Researcher: The target is a RimJ/RimL family protein N-acetyltransferase from Actinomycetes.

Target sequence: MTLLESKVVLRELGAADADAIAGWSRDEDFCRAAGWRIQPVEQHREFQRRLIADSPTDLLRLAAVQDGRLVGYVDLHGNDPHRRELGFLVGPREIWGQGLGMAVATVGIRYGFQVLGLKEICAEALEANRASIRILQRVGMTETGWGDMDTHLGRASRYRQFAIAAE

Starting binder: LKGLKLGGMEKYPRIILVKMVDEKMERIEEIIESGDSSPEARKEIKRLSEDIDIFLAFLFSPEELKEIFS

The predicted pose of the binder on its target:
């Protein structure tokens, strides 16, 4: 472990996180890359507050925190006690390209296996989203197939699907 | 909201959110069909309607909403 390898920890989302998450949408380049619709920040903030206050049981969203800063979130979604789908996001664009996506995905997978007792975690990313594909491969997931078509940065692309089993 | 194709990087969370909207709409229909017009029922319908509006505005552009509900 090096001092440059800052620890990412997961915690429950709180009401104050809604402001930070909605605030990432002020960056239009972030929205395009993340697949977020451009919309008024206050509208997005109100949605996040309501979701955090009354989350559905099949959407577990955890704050990803580094050095006391909310840097992203992890999703482990689904209602199967042995299998969920991983989602992850690094919010502030100024900290992209520093290995945080890998760190966030890694702690999300660990949480799913060690805290939720999952036997398998799946994920998918658009083929055109090379950063996400690289992360999924590097955290040890195995490709399992292809998913639906969608768009990424204005280009048509197909999802690639991945899974990783608990040891 | 059945039959909608949902895509993007957060595709699965969007599916869950659409399901939440559907459940809130169904709850409003249940209250109306029951004939309950109490102040408590009216307050619940108002809250459910506000949630639906907030969620739909987040999920869909005005143009998409027009097509969904046309």
């Amino acid at each position: 472990m090096t001092l440059l390898e800052s620890k990412v920890v997961l915690r429950e989302l709180g009401a104050a996180d809604a402001d930070a998450i909605a605030g990432w949408s002020r960056d239009e380049d972030f929205c395009r890359a993340a697949g977020w619709r451009i919309q008024p920040v206050e509208q997005h903030r109100e949605f996040q507050r309501r979701l955090i206050a009354d989350s559905p049981t099949d959407l577990l969203r955890l704050a990803a925190v580094q050095d006391g800063r909310l840097v992203g979130y992890v999703d482990l979604h689904g209602n199967d006690p042995h299998r969920r789908e991983l989602g992850f996001l690094v919010g502030p664009r100024e900290i992209w390209g520093q290995g945080l996506g890998m760190a966030v995905a890694t702690v999300g997978i660990r949480y799913g296996f060690q805290v939720l007792g999952l036997k398998e975690i799946c994920a998918e990313a658009l083929e055109a989203n090379r950063a996400s594909i690289r992360i999924l491969q590097r955290v040890g997931m195995t490709e399992t197939g292809w998913g639906d078509m969608d768009t990424h940065l204005g280009r048509a692309s197909r999802y690639r699907q991945f899974a990783i089993a608990a040891e | 909201l059945k039959g909608l194709k949902l895509g993007g990087m957060e595709k699965y969370p969007r599916i869950i959110l659409v399901k939440m909207v559907d459940e809130k709409m169904e709850r409003i229909e249940e209250i109306i069909e029951s004939g309950d017009s109490s102040p408590e029922a009216r307050k619940e319908i108002k809250r459910l309607s506000e949630d639906i509006d907030i969620f739909l505005a987040f999920l869909f552009s005005p143009e998409e909403l027009k097509e969904i509900f046309s």

Modeller: Every structure and binding effect discussed here is computed, not measured.

Researcher: The first step changes the binder by K5->L, Y12->M and D51->E. K5 has no stable partner, Y12 rests on target H77 and E85, and D51 pairs with target R50.

Modeller: Predicted binding is sharply reduced. M12 and E51 keep those partners, but E51 nears the target's like-charged D54, and the binder shifts, loosening its hold on H77 and Q39. Charge repulsion may contribute.

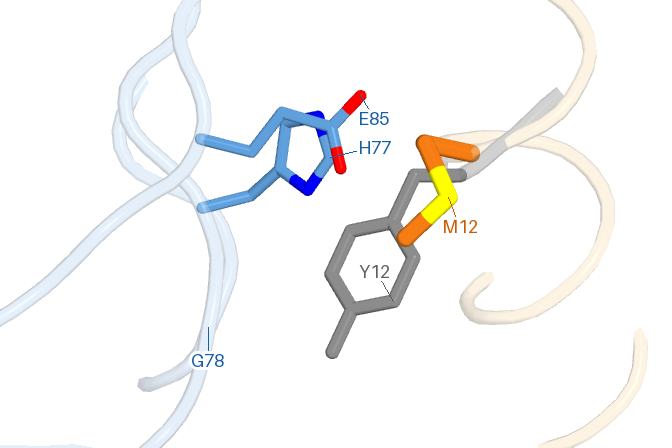
Y12->M beside target H77 and E85, with the old side chain gray, the new one orange and target residues blue. These views use one predicted model apiece and draw its polar contacts as dashes; the text follows the consensus of the predictions, so the two can differ.

Researcher: What about K11->R, F55->Y and F58->L? K11 forms salt bridges with target E124 and D148. Both phenylalanines touch target F47, and F58 also lies against Q39 and H44, with backbone hydrogen bonds to R37 and Q39.

Modeller: A large predicted loss. R11 gives up D148, Y55 moves to R50, and L58 keeps only F47. Leucine may be too small to fill the ring's place.

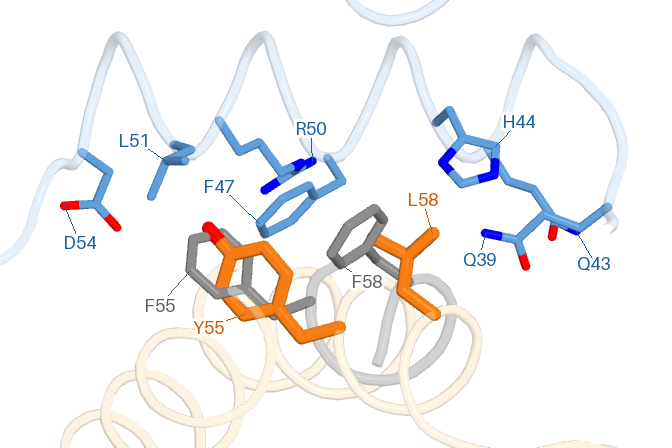
F58->L and F55->Y near target Q39, H44, F47 and R50.

Researcher: And Y12->L, L17->G and F58->Y? Y12 covers target H77 and E85, while L17 and F58 share target F47.

Modeller: That is far inferior by the score. Y58 preserves the old ring's contacts, but L12 leaves E85 and G17 hardly reaches F47. Glycine removes hydrophobic surface and tends to destabilize helices, so the tyrosine need not be responsible.

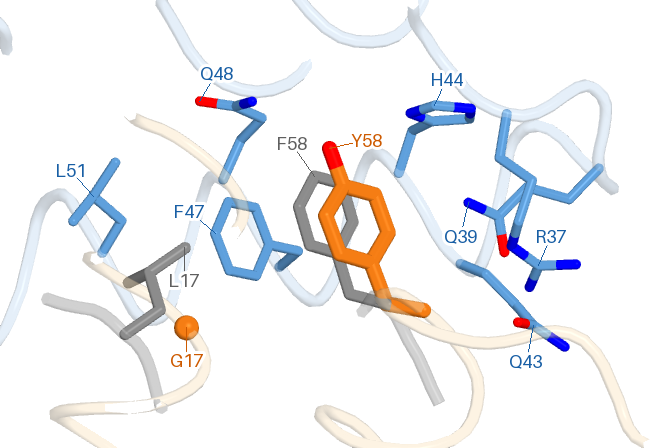
F58->Y and L17->G near target Q39, H44 and F47.

Researcher: Next come K11->G, K19->L and R47->H. K11 pairs with target E124 and D148 and lies on Y159, K19 pairs with target D58, and R47 sits near the target's similarly charged R50.

Modeller: They are predicted to weaken binding greatly. Neither G11 nor L19 holds a partner, and H47 only grazes R50. The lost salt bridges probably outweigh any relief from repulsion.

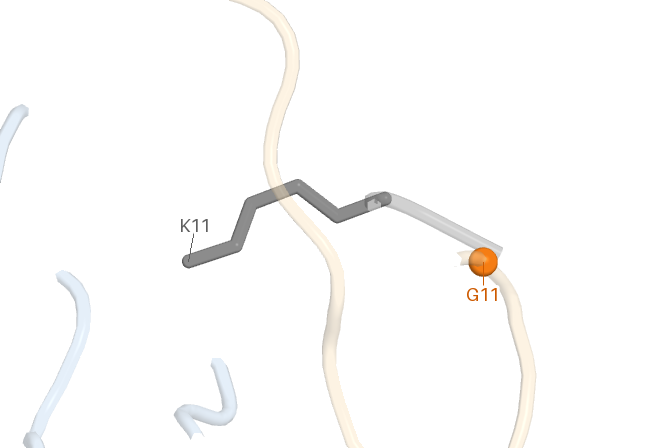
K11->G, with the old binder overlaid on the new pose and no target residue near enough to draw.

Researcher: How do K5->N, F55->M and A57->Q fare? K5 is free, F55 touches target F47, and A57 nestles against target Q43, its backbone bonding to Q43 and R37.

Modeller: Predicted binding falls steeply. N5 reaches target F88 and S132, and M55 retains F47. Q57 keeps the backbone bonds but loses the packing, suggesting that this spot suits a small residue.

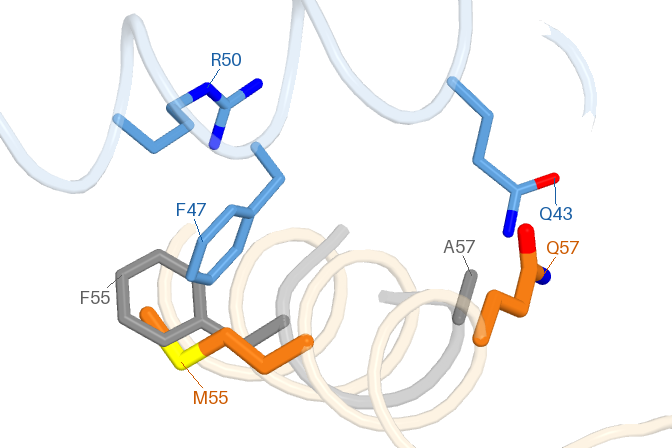
A57->Q and F55->M beside target Q43, F47 and R50.

Researcher: Consider E10->D, L17->P and F58->L. E10 pairs with target R61 and hydrogen-bonds to Y73, while L17 and F58 lean on target F47.

Modeller: The predicted loss is severe, and no reliable binding arrangement emerges. Proline plausibly disrupts the first helix, though the changes cannot be separated.

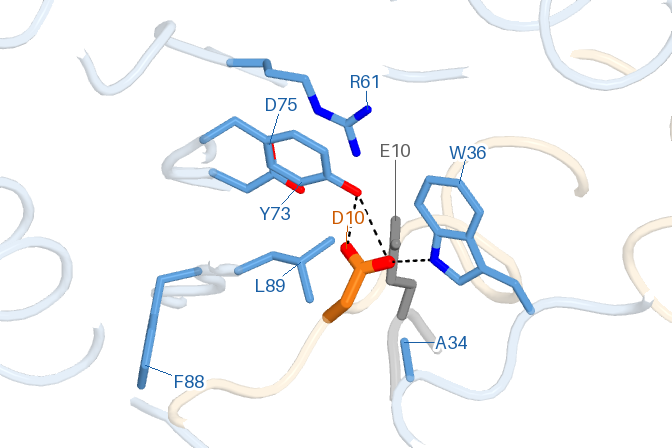
E10->D near target R61, Y73 and D75.

Researcher: Then R47->A, F58->E and L59->S? R47 neighbours target R50, F58 sits among target Q39, H44 and F47, and binder L59 brushes target R37.

Modeller: Far inferior by the score, with a placement too uncertain to read contacts from. Putting a charge where a ring was packed is one likely cost.

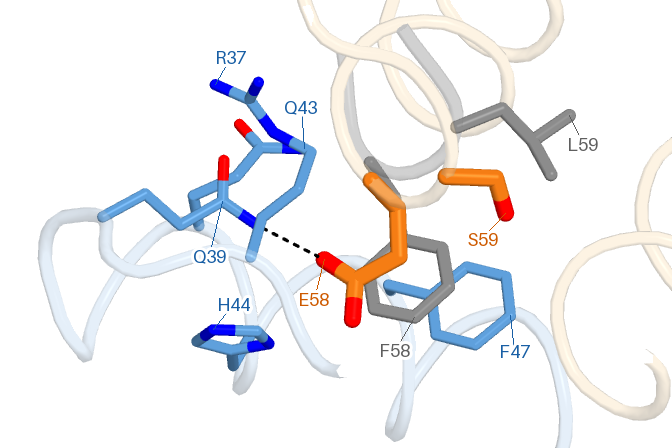
F58->E and L59->S near target R37, Q39, H44 and F47.

Researcher: Take L17->F, I54->T and S61->A. L17 meets target F47, I54 meets target E46 and F47, and S61 skims target R37.

Modeller: These are predicted to diminish binding substantially. F17 adds target L51, but T54 loses F47, A61 has no lasting contact, and the binder shifts. Polar threonine may be a poor neighbour for that aromatic ring.

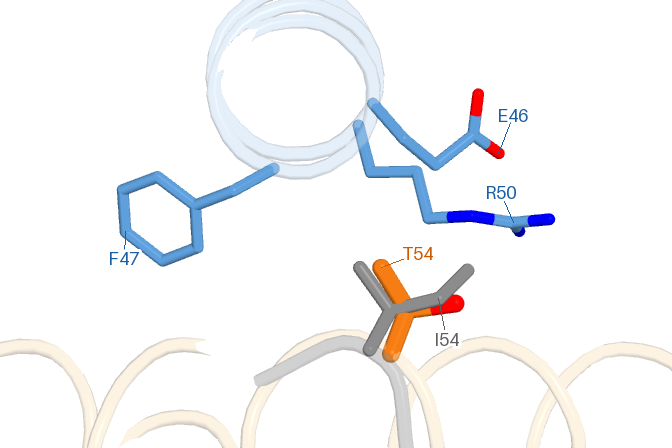
I54->T beside target E46, F47 and R50.

Researcher: What of M9->Q, E10->D and D22->E? Of these, only E10 has steady partners, target R61 and Y73.

Modeller: Predicted binding is essentially unchanged, so the starting design remains the incumbent. Q9 brushes the target from A34 to R37, while D10 and E22 hold nothing. E10's contacts appear dispensable here.

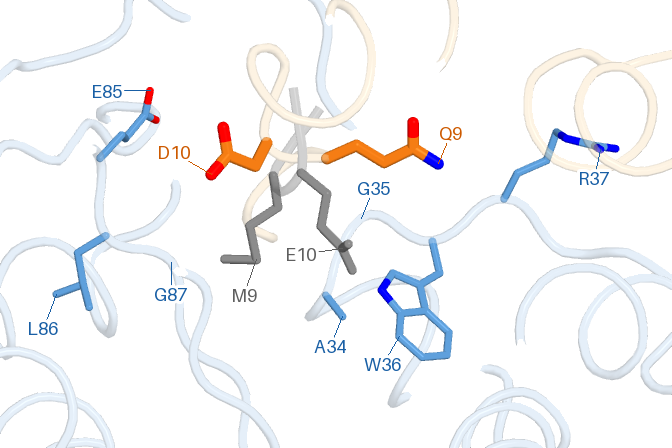
E10->D and M9->Q near target A34, W36 and R37.

Researcher: Now K5->R, E10->D and L59->F. K5 is unengaged, E10 bonds to target R61 and Y73, and binder L59 lightly touches target R37.

Modeller: Predicted binding drops heavily, and the binder finds no dependable position. Since D10 is tolerated in the previous step, suspicion falls on R5, F59 or the combination.

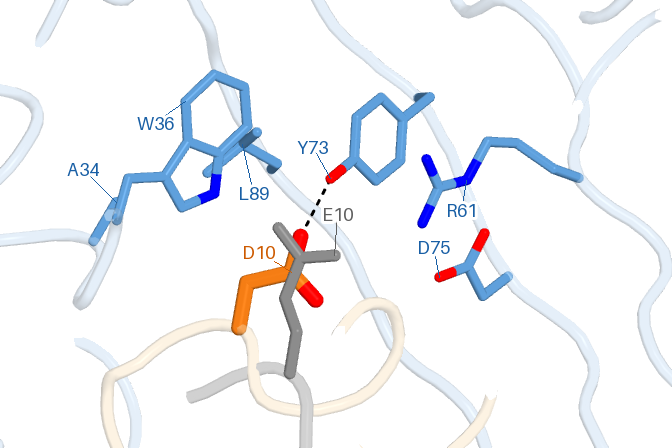
E10->D near target W36, R61 and Y73.

Researcher: How about G8->Y, M9->I and F58->V? G8 and M9 are loop residues without steady partners, while F58 contacts target R37, Q39, H44 and F47.

Modeller: The design is much inferior by the score. Y8 finds target F88 and I9 finds A33 and A34, but V58 retains only F47, and binder A57 loses its bond to Q43. The new loop contacts apparently cannot replace that network.

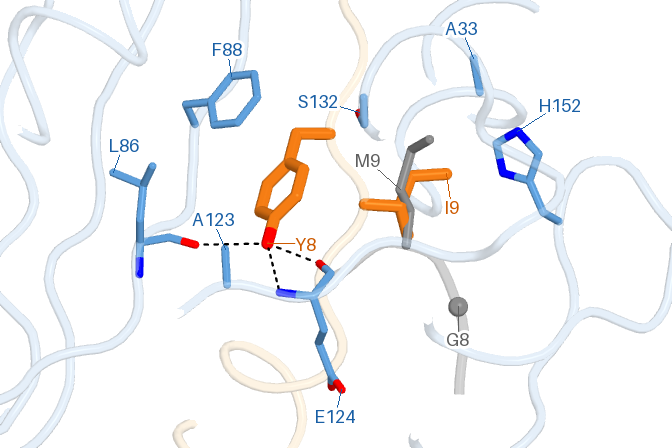
G8->Y and M9->I near target A33 and F88, with the old binder overlaid on the new pose.

Researcher: And K11->R, Y12->R and I54->V? K11 engages target E124, D148 and Y159, Y12 lies on target H77 and E85, and I54 on target E46 and F47.

Modeller: This is predicted to strengthen binding, and it becomes the incumbent. R11 keeps the lysine's partners. R12 preserves the packing and adds a salt bridge to E85, while V54 stays hydrophobic and also touches R50. The added charge pair may help, though no change is isolated.

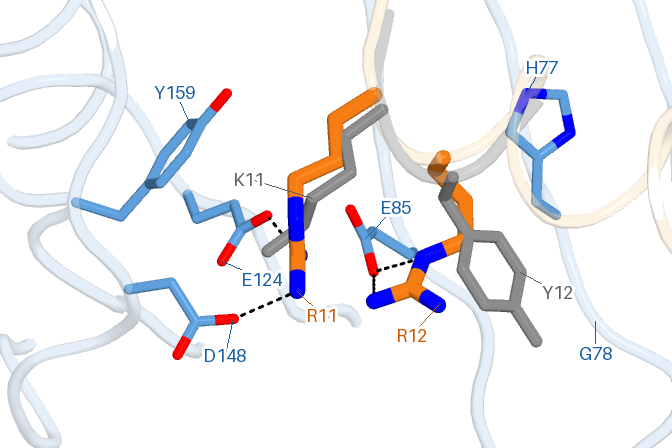
K11->R and Y12->R among target H77, E85, E124, D148 and Y159.

Researcher: On that design, what do L17->F, F55->W and A57->V do? L17 touches target F47 and L59, F55 touches target F47 and R50, and A57 bonds to target R37 and Q43.

Modeller: Predicted binding is reduced. Both larger rings reach target L51 and P56, but W55 leaves R50 and V57 loses the backbone bond to Q43. Extra bulk may disturb the second helix's fit.

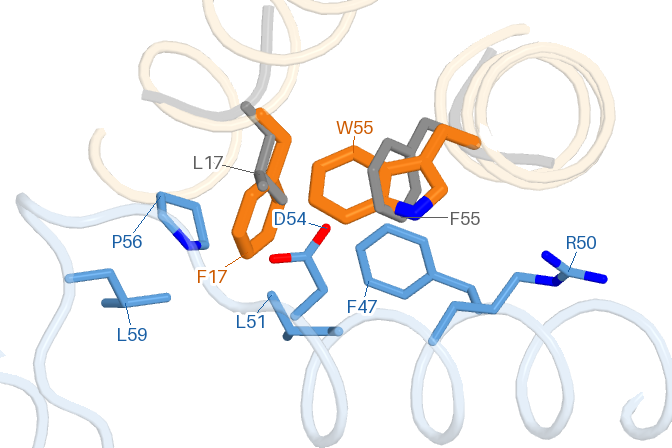
L17->F and F55->W near target F47, R50, L51 and P56.

Researcher: Next are R12->N, I16->Y and F58->E. R12 pairs with target E85, I16 sits among target P56, D58, L59 and H77, and F58 packs against target Q39, H44 and F47.

Modeller: A major predicted loss, with the binder docking differently. N12 moves to target D150 and Y159, and Y16 keeps only L59 and H77. E58 hydrogen-bonds to Q39, Q43 and H44, which seems a poor substitute for aromatic packing.

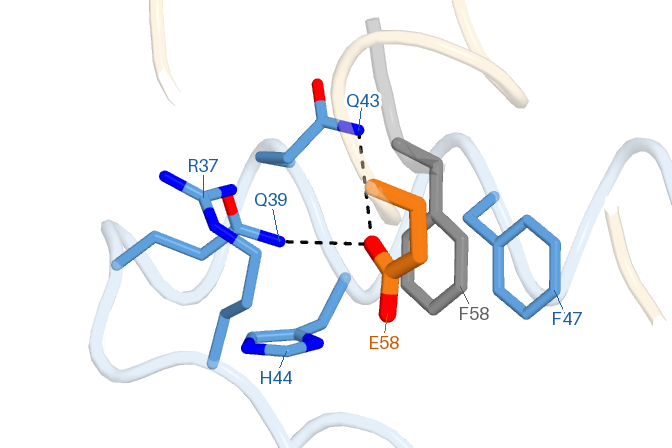
F58->E beside target Q39, Q43, H44 and F47.

Researcher: What about P13->G, I16->Y and D51->Q? P13 and I16 share target H77, I16 also contacts P56, D58 and L59, and D51 pairs with target R50.

Modeller: They are predicted to diminish binding markedly. G13 loses contact, Y16 leaves P56 and L59, and Q51 trades its salt bridge for a hydrogen bond to target D54. Tyrosine may be too large for the isoleucine's niche.

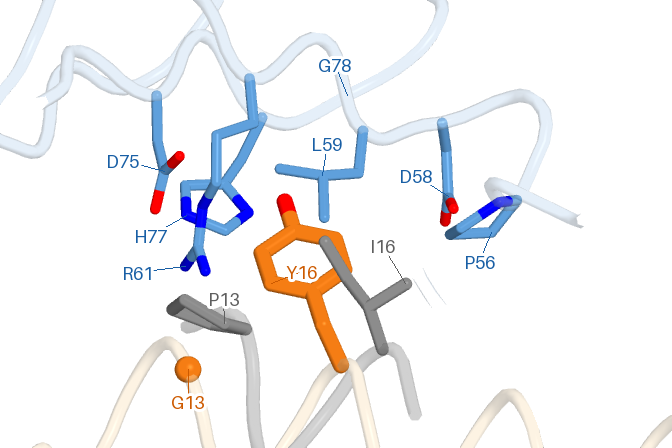
I16->Y and P13->G near target P56, D58, L59 and H77.

Researcher: Consider R11->K, M20->F and F60->Y. R11 engages target E124, D148 and Y159, M20 touches target P56, and F60's backbone bonds to target R37.

Modeller: The result is superior by the score and takes over as incumbent. K11 and Y60 keep the same contacts. F20 spreads across target D54, S55 and P56, and binder K24 gains a salt bridge to D54. Broader coverage of that loop is a plausible reason.

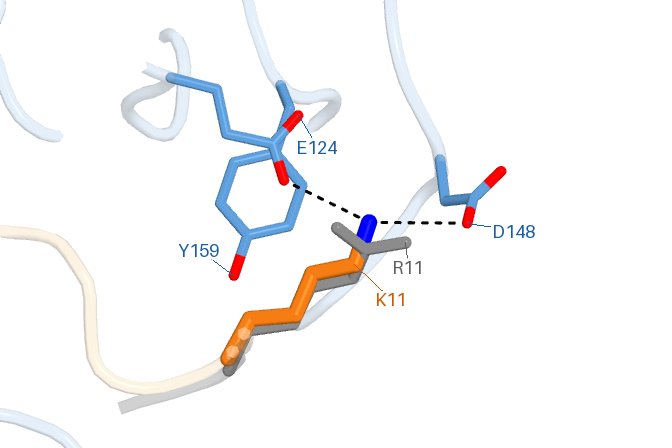
R11->K beside target E124, D148 and Y159.

Researcher: Then R12->N, K24->E and R47->M? R12 pairs with target E85, and both K24 and R47 now pair with target D54.

Modeller: Predicted binding is greatly reduced. N12 still hydrogen-bonds to E85, but the salt bridges at all these positions vanish. M47 merely grazes R50, E24 faces D54's negative charge, and binder F20 slips off D54 and S55. This acidic spot probably prefers positive neighbours.

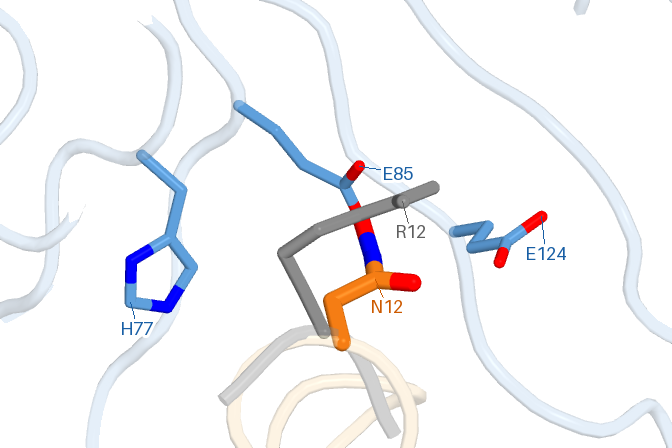
R12->N near target H77, E85 and E124.

Researcher: And R12->Y, K19->R and V54->I? R12 contacts target H77 and E85, K19 now scarcely reaches target D58, and V54 touches target E46, F47 and R50.

Modeller: It is about level by the score, so the incumbent stays. Y12 packs against E85 without a salt bridge, R19 pairs with D58, and I54 keeps the valine's partners. The binder's R47 and E50 lose their salt bridges. Gains and losses may cancel, and arginine at 12 seems not to be essential.

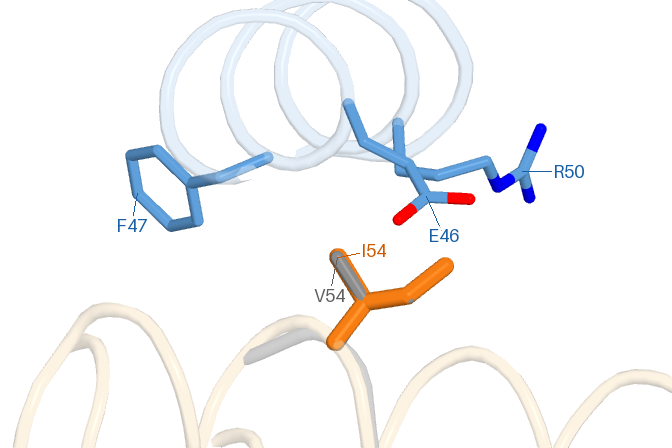
V54->I beside target E46, F47 and R50.

Researcher: Which design is best overall?

Modeller: The one carrying Y12->R, M20->F, I54->V and F60->Y, with lysine restored at 11. Its predicted binding is much improved over the start, and its interface is modelled with confidence.

Final binder: LKGLKLGGMEKRPRIILVKFVDEKMERIEEIIESGDSSPEARKEIKRLSEDIDVFLAFLYSPEELKEIFS

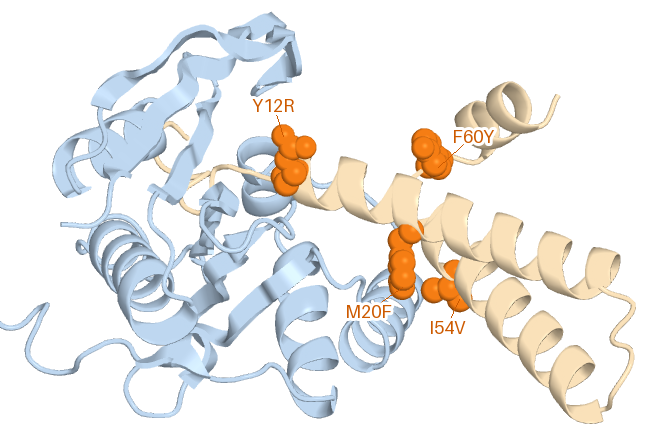
The whole final complex, with the target pale blue, the binder pale orange and side chains differing from the start as orange spheres.

Researcher: What does this target want from a binder?

Modeller: The predictions favor hydrophobic packing around target F47, supplied by binder L17, F55, F58 and valine or isoleucine at 54. Small A57 and the backbone at 58 and 60 fasten that end to target R37, Q39 and Q43. Binder P13 and I16 sit against target H77, and a phenylalanine at 20 covers the target's loop from D54 to P56.

Around that core, they favor complementary charges: lysine or arginine at 11 for target E124 and D148, positive residues at 24 and 47 for target D54, and acidic ones at 50 and 51 for target R50. Position 12 takes arginine or tyrosine against target E85.

Because the changes come in groups, the cautions are inferences. The predictions argue against replacing F58, enlarging I16 or A57, putting glycine or proline at 17, placing an acid at 24, and giving up core packing for new contacts from the binder's N-terminal loop.